# An antibody Fv against a bacterial cupin

The target is a cupin domain-containing protein from Pseudomonadota. Its site combines a helical stretch with several β-strands and their adjoining loops.

Target sequence: MTRQQPQHLASSSIRLKNDASIELLEMNATFWPRLMAGELGDFHHQYLVSLHDFSSDWSGSEAHPKGDEIVILLSGSATFQLEMPEGIQEVRLESPGSYVFVPKGVWHTAKIQHSARMLFITAGEDTQHRS

Starting Fv: VH: QVQLQESGPGLVKPSETLSLTCTVSGFSLIGSYLHWVRQAPGKGLEWLGVIRYRGSTIYNTPFTSRLTISVDTSKNQFSLKLSSVTAADTAVYYCARFDYTDDFHWGQGTLVTVSS VL: EIVLTQSPDFQSVTPKEKVTITCRASQSVKDYLHWYQQKPDQSPKLLIKHATTLVSGIPSRFSGSGSGTDFTLTINSLEAEDAATYYCQQLYSLILTFGQGTKLEIK

Structure prediction before any mutation:
């Protein structure tokens, strides 16, 4: 029997599965290392919903070749730089609820002037990283 | 193989910013979780914070207003800044790497003294 | 914040004796608990991960037990080089915490 309890993204992340079912993933200090090592599955055709706080610019760039990403600002501010086919596009997030759509395969990074809390909806299969 | 080495000034004046760098080698910063821990003389270990995937950070609650952890992957360095220091911030500061096996790989530590 | 309380704070021990150190968490940390050894002027050294798993290269006289809120580090036949300070650490929370430490000295 499953009792519904309030959840918080600081304590659990969410896997959105390709059959429309949802899996709640316990957050602890080992979560991201296990995810990066593939111990939580490959996320094939699936999305991860996660919460992240930032206090400095991203040091490098990412690309998600297997699906799109949405990043929603919850507090603070951030500027995303997307490497679109026609050139670098900047998207400034300055109010809570504003978001950026990152098409699959697009390299992107973020500049953080002071701080930002952001909600990520990421198709993270085979995520690529670049300095 | 894996090495972490802290560097920075050994003496910092009260009210100023303590600034340390950890230079790493023998592993990729991508996928690594990089921590700062300190230990006041004769006292226990105190976890300060971590920088994680994409550069996201978590800071221990007493430090949320004073602490900044950042990473520069092109230099294989990550850093700590602690503002508005007092004598209570005198400690040995360790940088540490956390990998997927839940092991910490520790630097040697560097003593920072806060004194006029 | 998850508080870890170790007992005892200090213990003077005779070689070859069995030594037991406890760590109590203010709420369940499941098995997300590590044990460290720290000798003077050295970095901490991981002994036990996930409450019970002996780290490769650590002598088998060290063992860990417990889950939830109550954890024990045991040294079954103390050797002189085991004189050190021992810390528990929880990794259940995203904010990590350490116990206050247990110092072992040789009589």

Binder residues carry H: or L: for the heavy or light chain, and target residues have no prefix. Numbering is sequential along each chain. All structures and outcomes here are computed predictions about the interface, not measurements. Each round mutates the parent, the best design so far.

## The helical stretch and CDR-H2

Round 1 combines H:G31Y and L:L94H, and predicted affinity drops sharply. The tyrosine reaches Met36 and His129, but the histidine only grazes the loop where leucine lay against Met27 and Asn28. Losing that nonpolar fit may outweigh the new contacts.

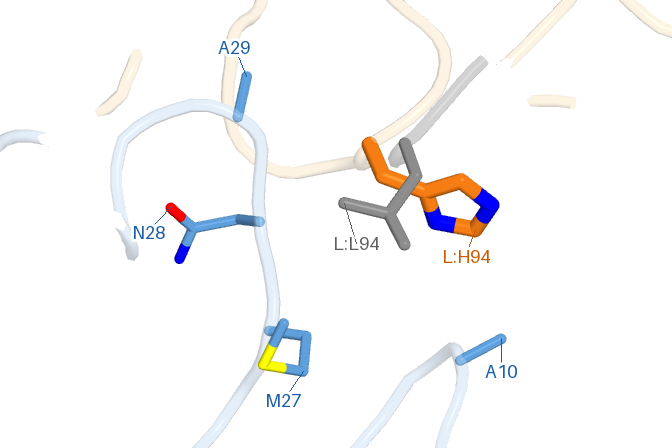
L:L94H, with the old side chain gray, the new one orange, and target residues Ala10, Met27, Asn28 and Ala29 blue. Throughout, dashed lines are the polar contacts of just the one model drawn; the text counts only contacts that most of the models share.

Round 2, H:Y53I with H:S56G, is predicted to be strongly affinity-lowering. Isoleucine gives up the tyrosine's packing against Trp32 and Met36, while glycine loses the serine's hydrogen bond to His52. Between them, H:Arg54 comes away from Phe54 and Trp58, suggesting a wider disturbance of CDR-H2.

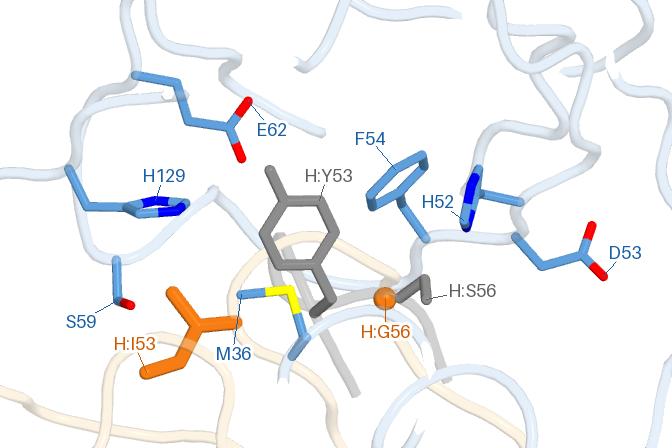
H:Y53I and H:S56G among Met36, His52, Asp53, Phe54 and Ser59.

In round 3, H:Y33K with H:G55I, modelled binding trails the parent's badly. H:Tyr33 had rested against Trp32 and Pro33, but the variant cannot be placed reliably on the target, so contacts offer no explanation.

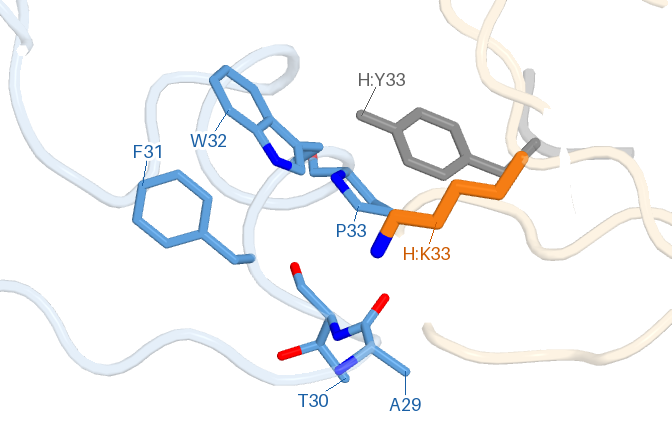
H:Y33K, laid onto the parent's pose, beside Trp32 and Pro33.

Round 4 brings H:G55D and L:Y92Q, and the binder is expected to hold the target more firmly. Where glycine offered almost nothing, aspartate lies against Trp58 and hydrogen-bonds to the backbone and side chain of Ser59. Glutamine keeps the hydrogen bond to Glu26 without a ring. Either mutation could be responsible, and both enter the new parent.

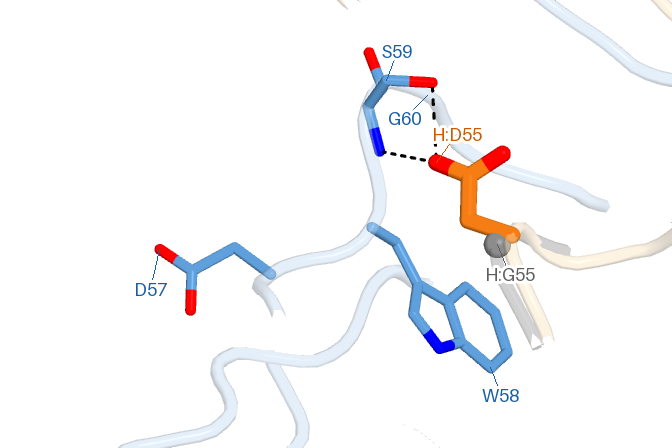
H:G55D beside Asp57, Trp58, Ser59 and Gly60.

Round 5 makes H:R52E and L:L91M. Computed affinity improves, and both carry forward. Glutamate touches Trp32 as arginine did, and methionine keeps leucine's packing and backbone hydrogen bond with Ala29, so local contacts explain little. The loop may settle differently: H:Thr57 gains a hydrogen bond to Ser55 and framework H:Thr73 bonds to Ser59, though other hydrogen bonds disappear.

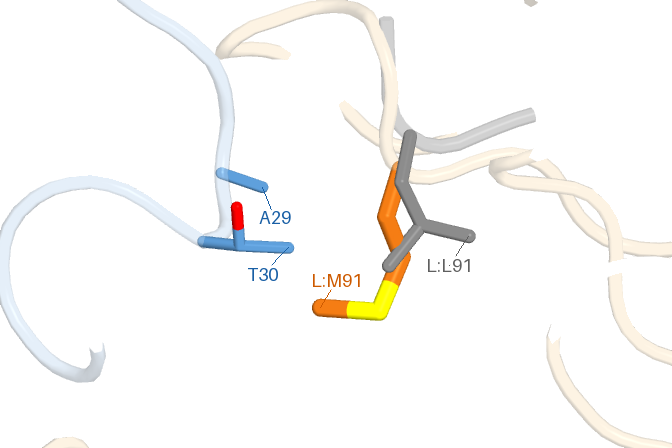
L:L91M next to Ala29 and Thr30.

## Along the His52 strand and around Trp32

For round 6, the model says H:D55V with H:T57N greatly weakens the interface. Valine touches His52 instead of Trp58, and its side chain cannot accept a hydrogen bond from Ser59. Asparagine loses both the backbone pairing with Asp53 and the bond to Ser55. These polar links probably keep CDR-H2 aligned with the strand.

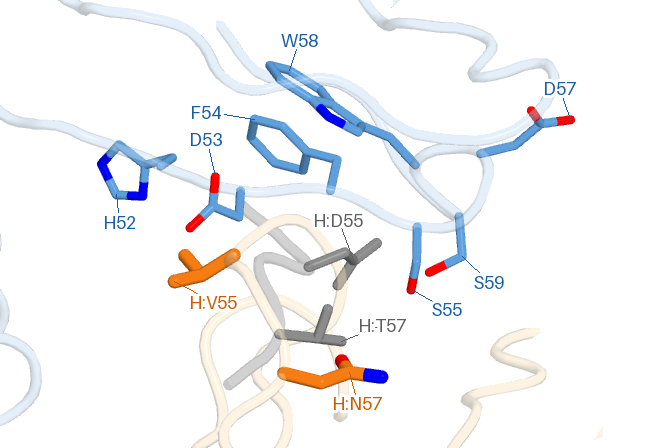
H:D55V and H:T57N with His52, Asp53, Ser55, Trp58 and Ser59.

Round 7 pairs H:S56Y with H:Y100T, and predicted affinity falls steeply. The new tyrosine still meets His52 and Phe54 but loses serine's bond to the Asp53 backbone. H:Arg54 loses both those aromatic neighbors, perhaps through crowding. In CDR-H3, threonine retains Thr30 but no longer reaches Pro33, Arg34 or Glu39.

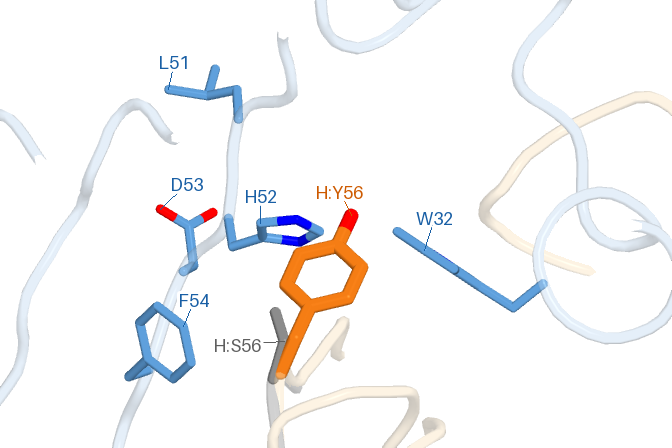
H:S56Y near Trp32, His52, Asp53 and Phe54.

Round 8, H:E52Y with L:M91L, is computed to be affinity-lowering. Both positions keep their partners, Trp32 and Ala29 respectively. The cost may be indirect, since H:Ser56 gains a bond to His52 but loses Phe54 and the Asp53 backbone.

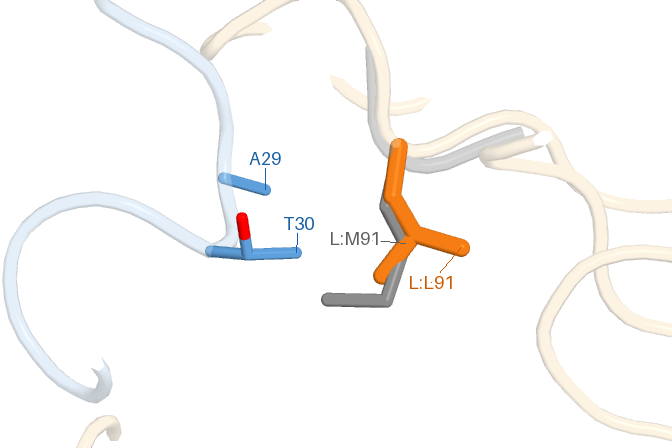
L:M91L beside Ala29 and Thr30.

## Around Ser55, Trp58 and Ser59

In round 9, H:I30S with H:D55S, predicted binding falls short of the parent's. H:Ser30 still touches His129. H:Ser55 bonds to the backbone of Asp57 instead of Ser59 and leaves Trp58, so the shorter, neutral side chain may suit this loop less well.

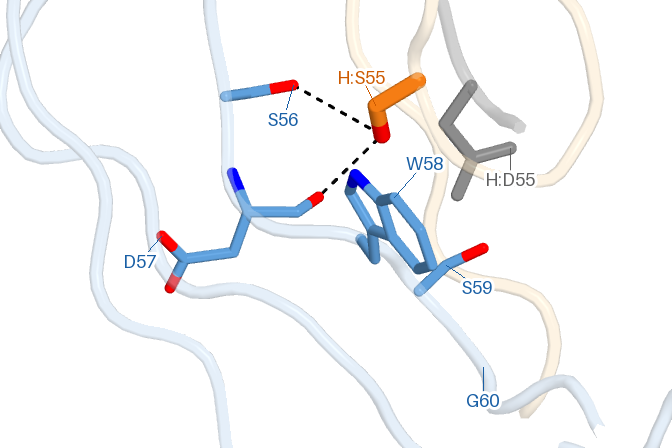
H:D55S alongside Asp57, Trp58 and Ser59.

With H:Y59H and L:L94Y in round 10, the modelled binder holds the target far less firmly. Histidine loses the tyrosine's hydrogen bond to Ser55. L:Tyr94 keeps Ala10 but not Met27 or Asn28, which echoes round 1 and suggests that rings fit there less well than leucine.

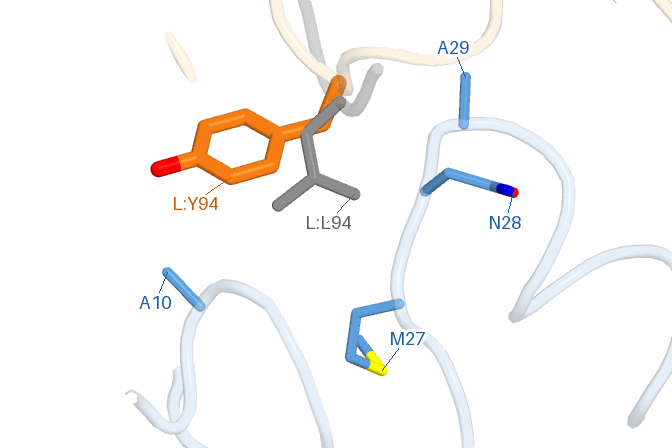
L:L94Y with Ala10, Met27, Asn28 and Ala29.

Round 11 makes H:D55Q and H:F98S. Predicted affinity worsens greatly. Glutamine preserves the contacts with Trp58 and the Ser59 backbone, whereas serine abandons the phenylalanine's seat on Thr30 and Pro33. The missing ring seems the likelier cause, although H:Arg54 also loses contacts.

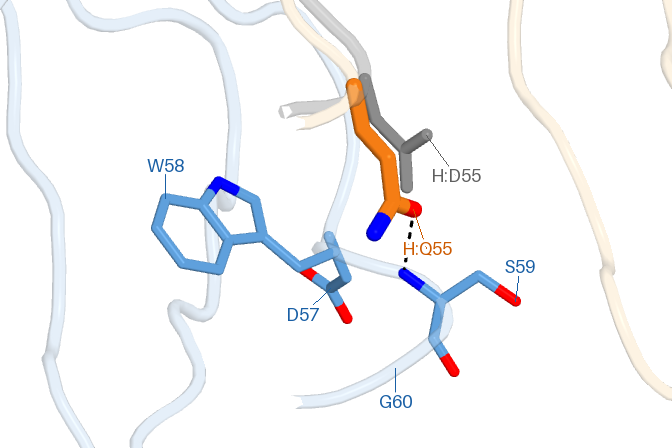
H:D55Q near Asp57, Trp58, Ser59 and Gly60.

## From Glu26 to Pro33

In round 12, the model has L:Y32A with L:L96V weakening the interface severely. Neither smaller residue keeps a steady contact. The leucine had only brushed Ala29, but the tyrosine had covered Asn28 and Thr30, making its broad face the more plausible loss.

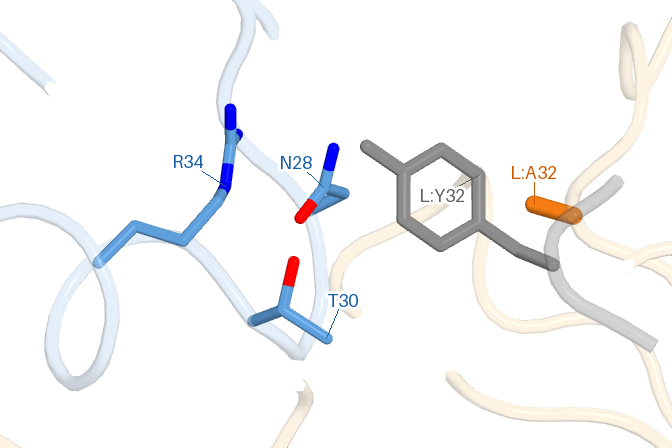
L:Y32A facing Asn28, Thr30 and Arg34.

Round 13 combines H:S56N and H:F98A, and predicted affinity goes down sharply. Asparagine keeps His52 and the Asp53 backbone bond but loses Phe54. Alanine, like serine in round 11, cannot reach Thr30 or Pro33, supporting the inference that this patch needs a large nonpolar partner.

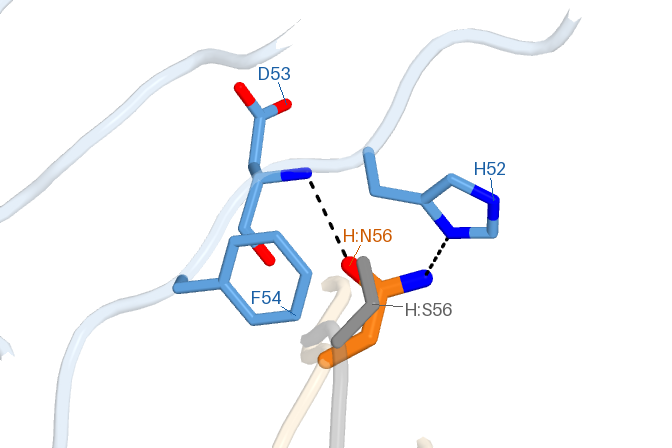
H:S56N beside His52, Asp53 and Phe54.

Round 14, H:Y59A with L:Q92L, is predicted to be affinity-lowering. Alanine removes the packing and hydrogen bond at Ser55. Leucine gains contact with Asn28 and a backbone bond to Ala29, but cannot hydrogen-bond to Glu26. The new contacts apparently do not repay those lost.

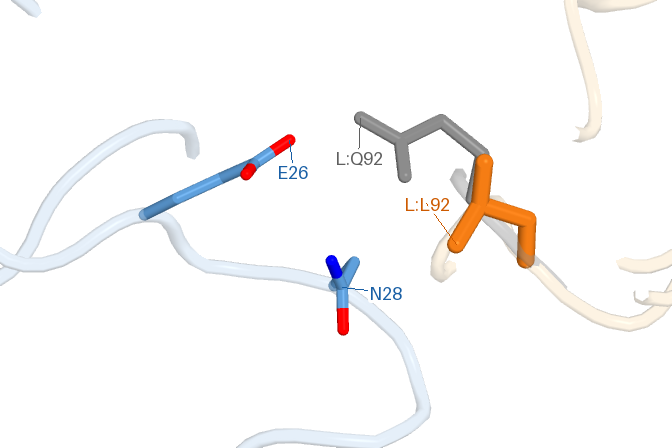
L:Q92L with Glu26 and Asn28.

In round 15, H:Y33A with L:M91L, computed binding surpasses the parent's, and both are kept. Alanine surrenders most of the tyrosine's contact with Trp32 and Pro33, leucine meets Ala29 as methionine did, and H:Tyr100 exchanges Glu39 for Ala37. These contacts do not explain the gain. The same leucine accompanied a decline in round 8, and neither round isolates it.

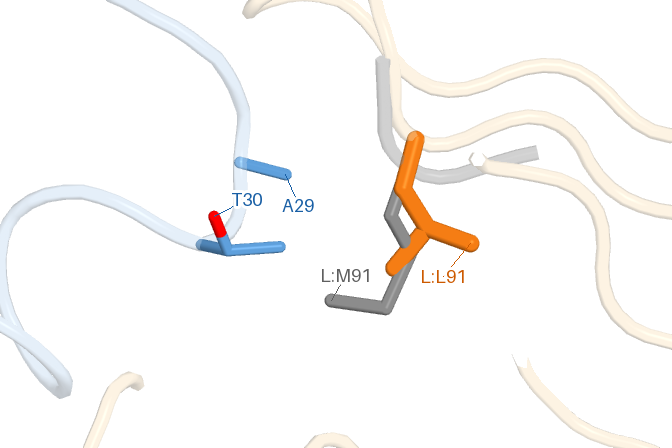
L:M91L against Ala29 and Thr30.

## The whole interface

The round 15 design is the best overall, with predicted binding far better than at the start. It carries H:Y33A, H:R52E, H:G55D and L:Y92Q, with L:Leu91 restored.

Final Fv: VH: QVQLQESGPGLVKPSETLSLTCTVSGFSLIGSALHWVRQAPGKGLEWLGVIEYRDSTIYNTPFTSRLTISVDTSKNQFSLKLSSVTAADTAVYYCARFDYTDDFHWGQGTLVTVSS VL: EIVLTQSPDFQSVTPKEKVTITCRASQSVKDYLHWYQQKPDQSPKLLIKHATTLVSGIPSRFSGSGSGTDFTLTINSLEAEDAATYYCQQLQSLILTFGQGTKLEIK

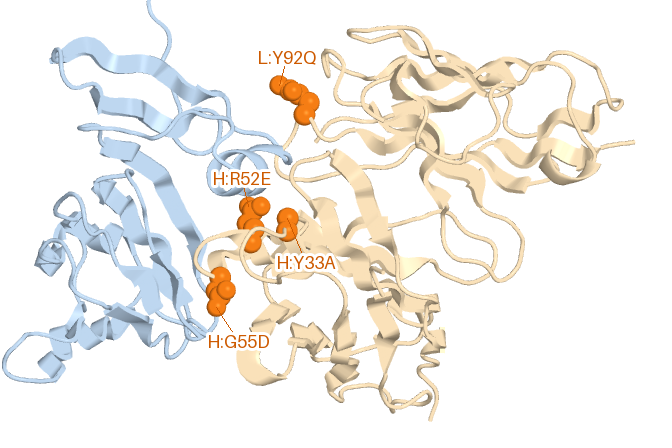
The final complex, with the target pale blue, the binder pale orange, and side chains that differ from the start as orange spheres.

Because mutations came in pairs, preferences at single positions remain inferences. Along the strands, the predictions favor a closely fitted CDR-H2 around H:Arg54, which is never mutated, lies among aromatic residues and forms salt bridges with Glu62 and Glu69. They favor aromatic H:Tyr53 against Trp32 and Met36, a hydrogen-bond acceptor such as H:Asp55 for the Ser59 backbone, and small, polar H:Ser56. H:Thr57 pairs with the Asp53 backbone and, like H:Tyr59, offers Ser55 a hydroxyl.

Around the helix, they favor the rings of H:Phe98, H:Tyr100 and L:Tyr32, aliphatic L:Leu94 against Met27, and a hydrogen-bond donor such as L:Gln92 for Glu26. They disfavor trimming those rings, putting a ring at L:94 or H:56, or placing a branched hydrophobic residue at H:55. Bulk is not needed everywhere, however, since the best predicted binder has only alanine at H:33.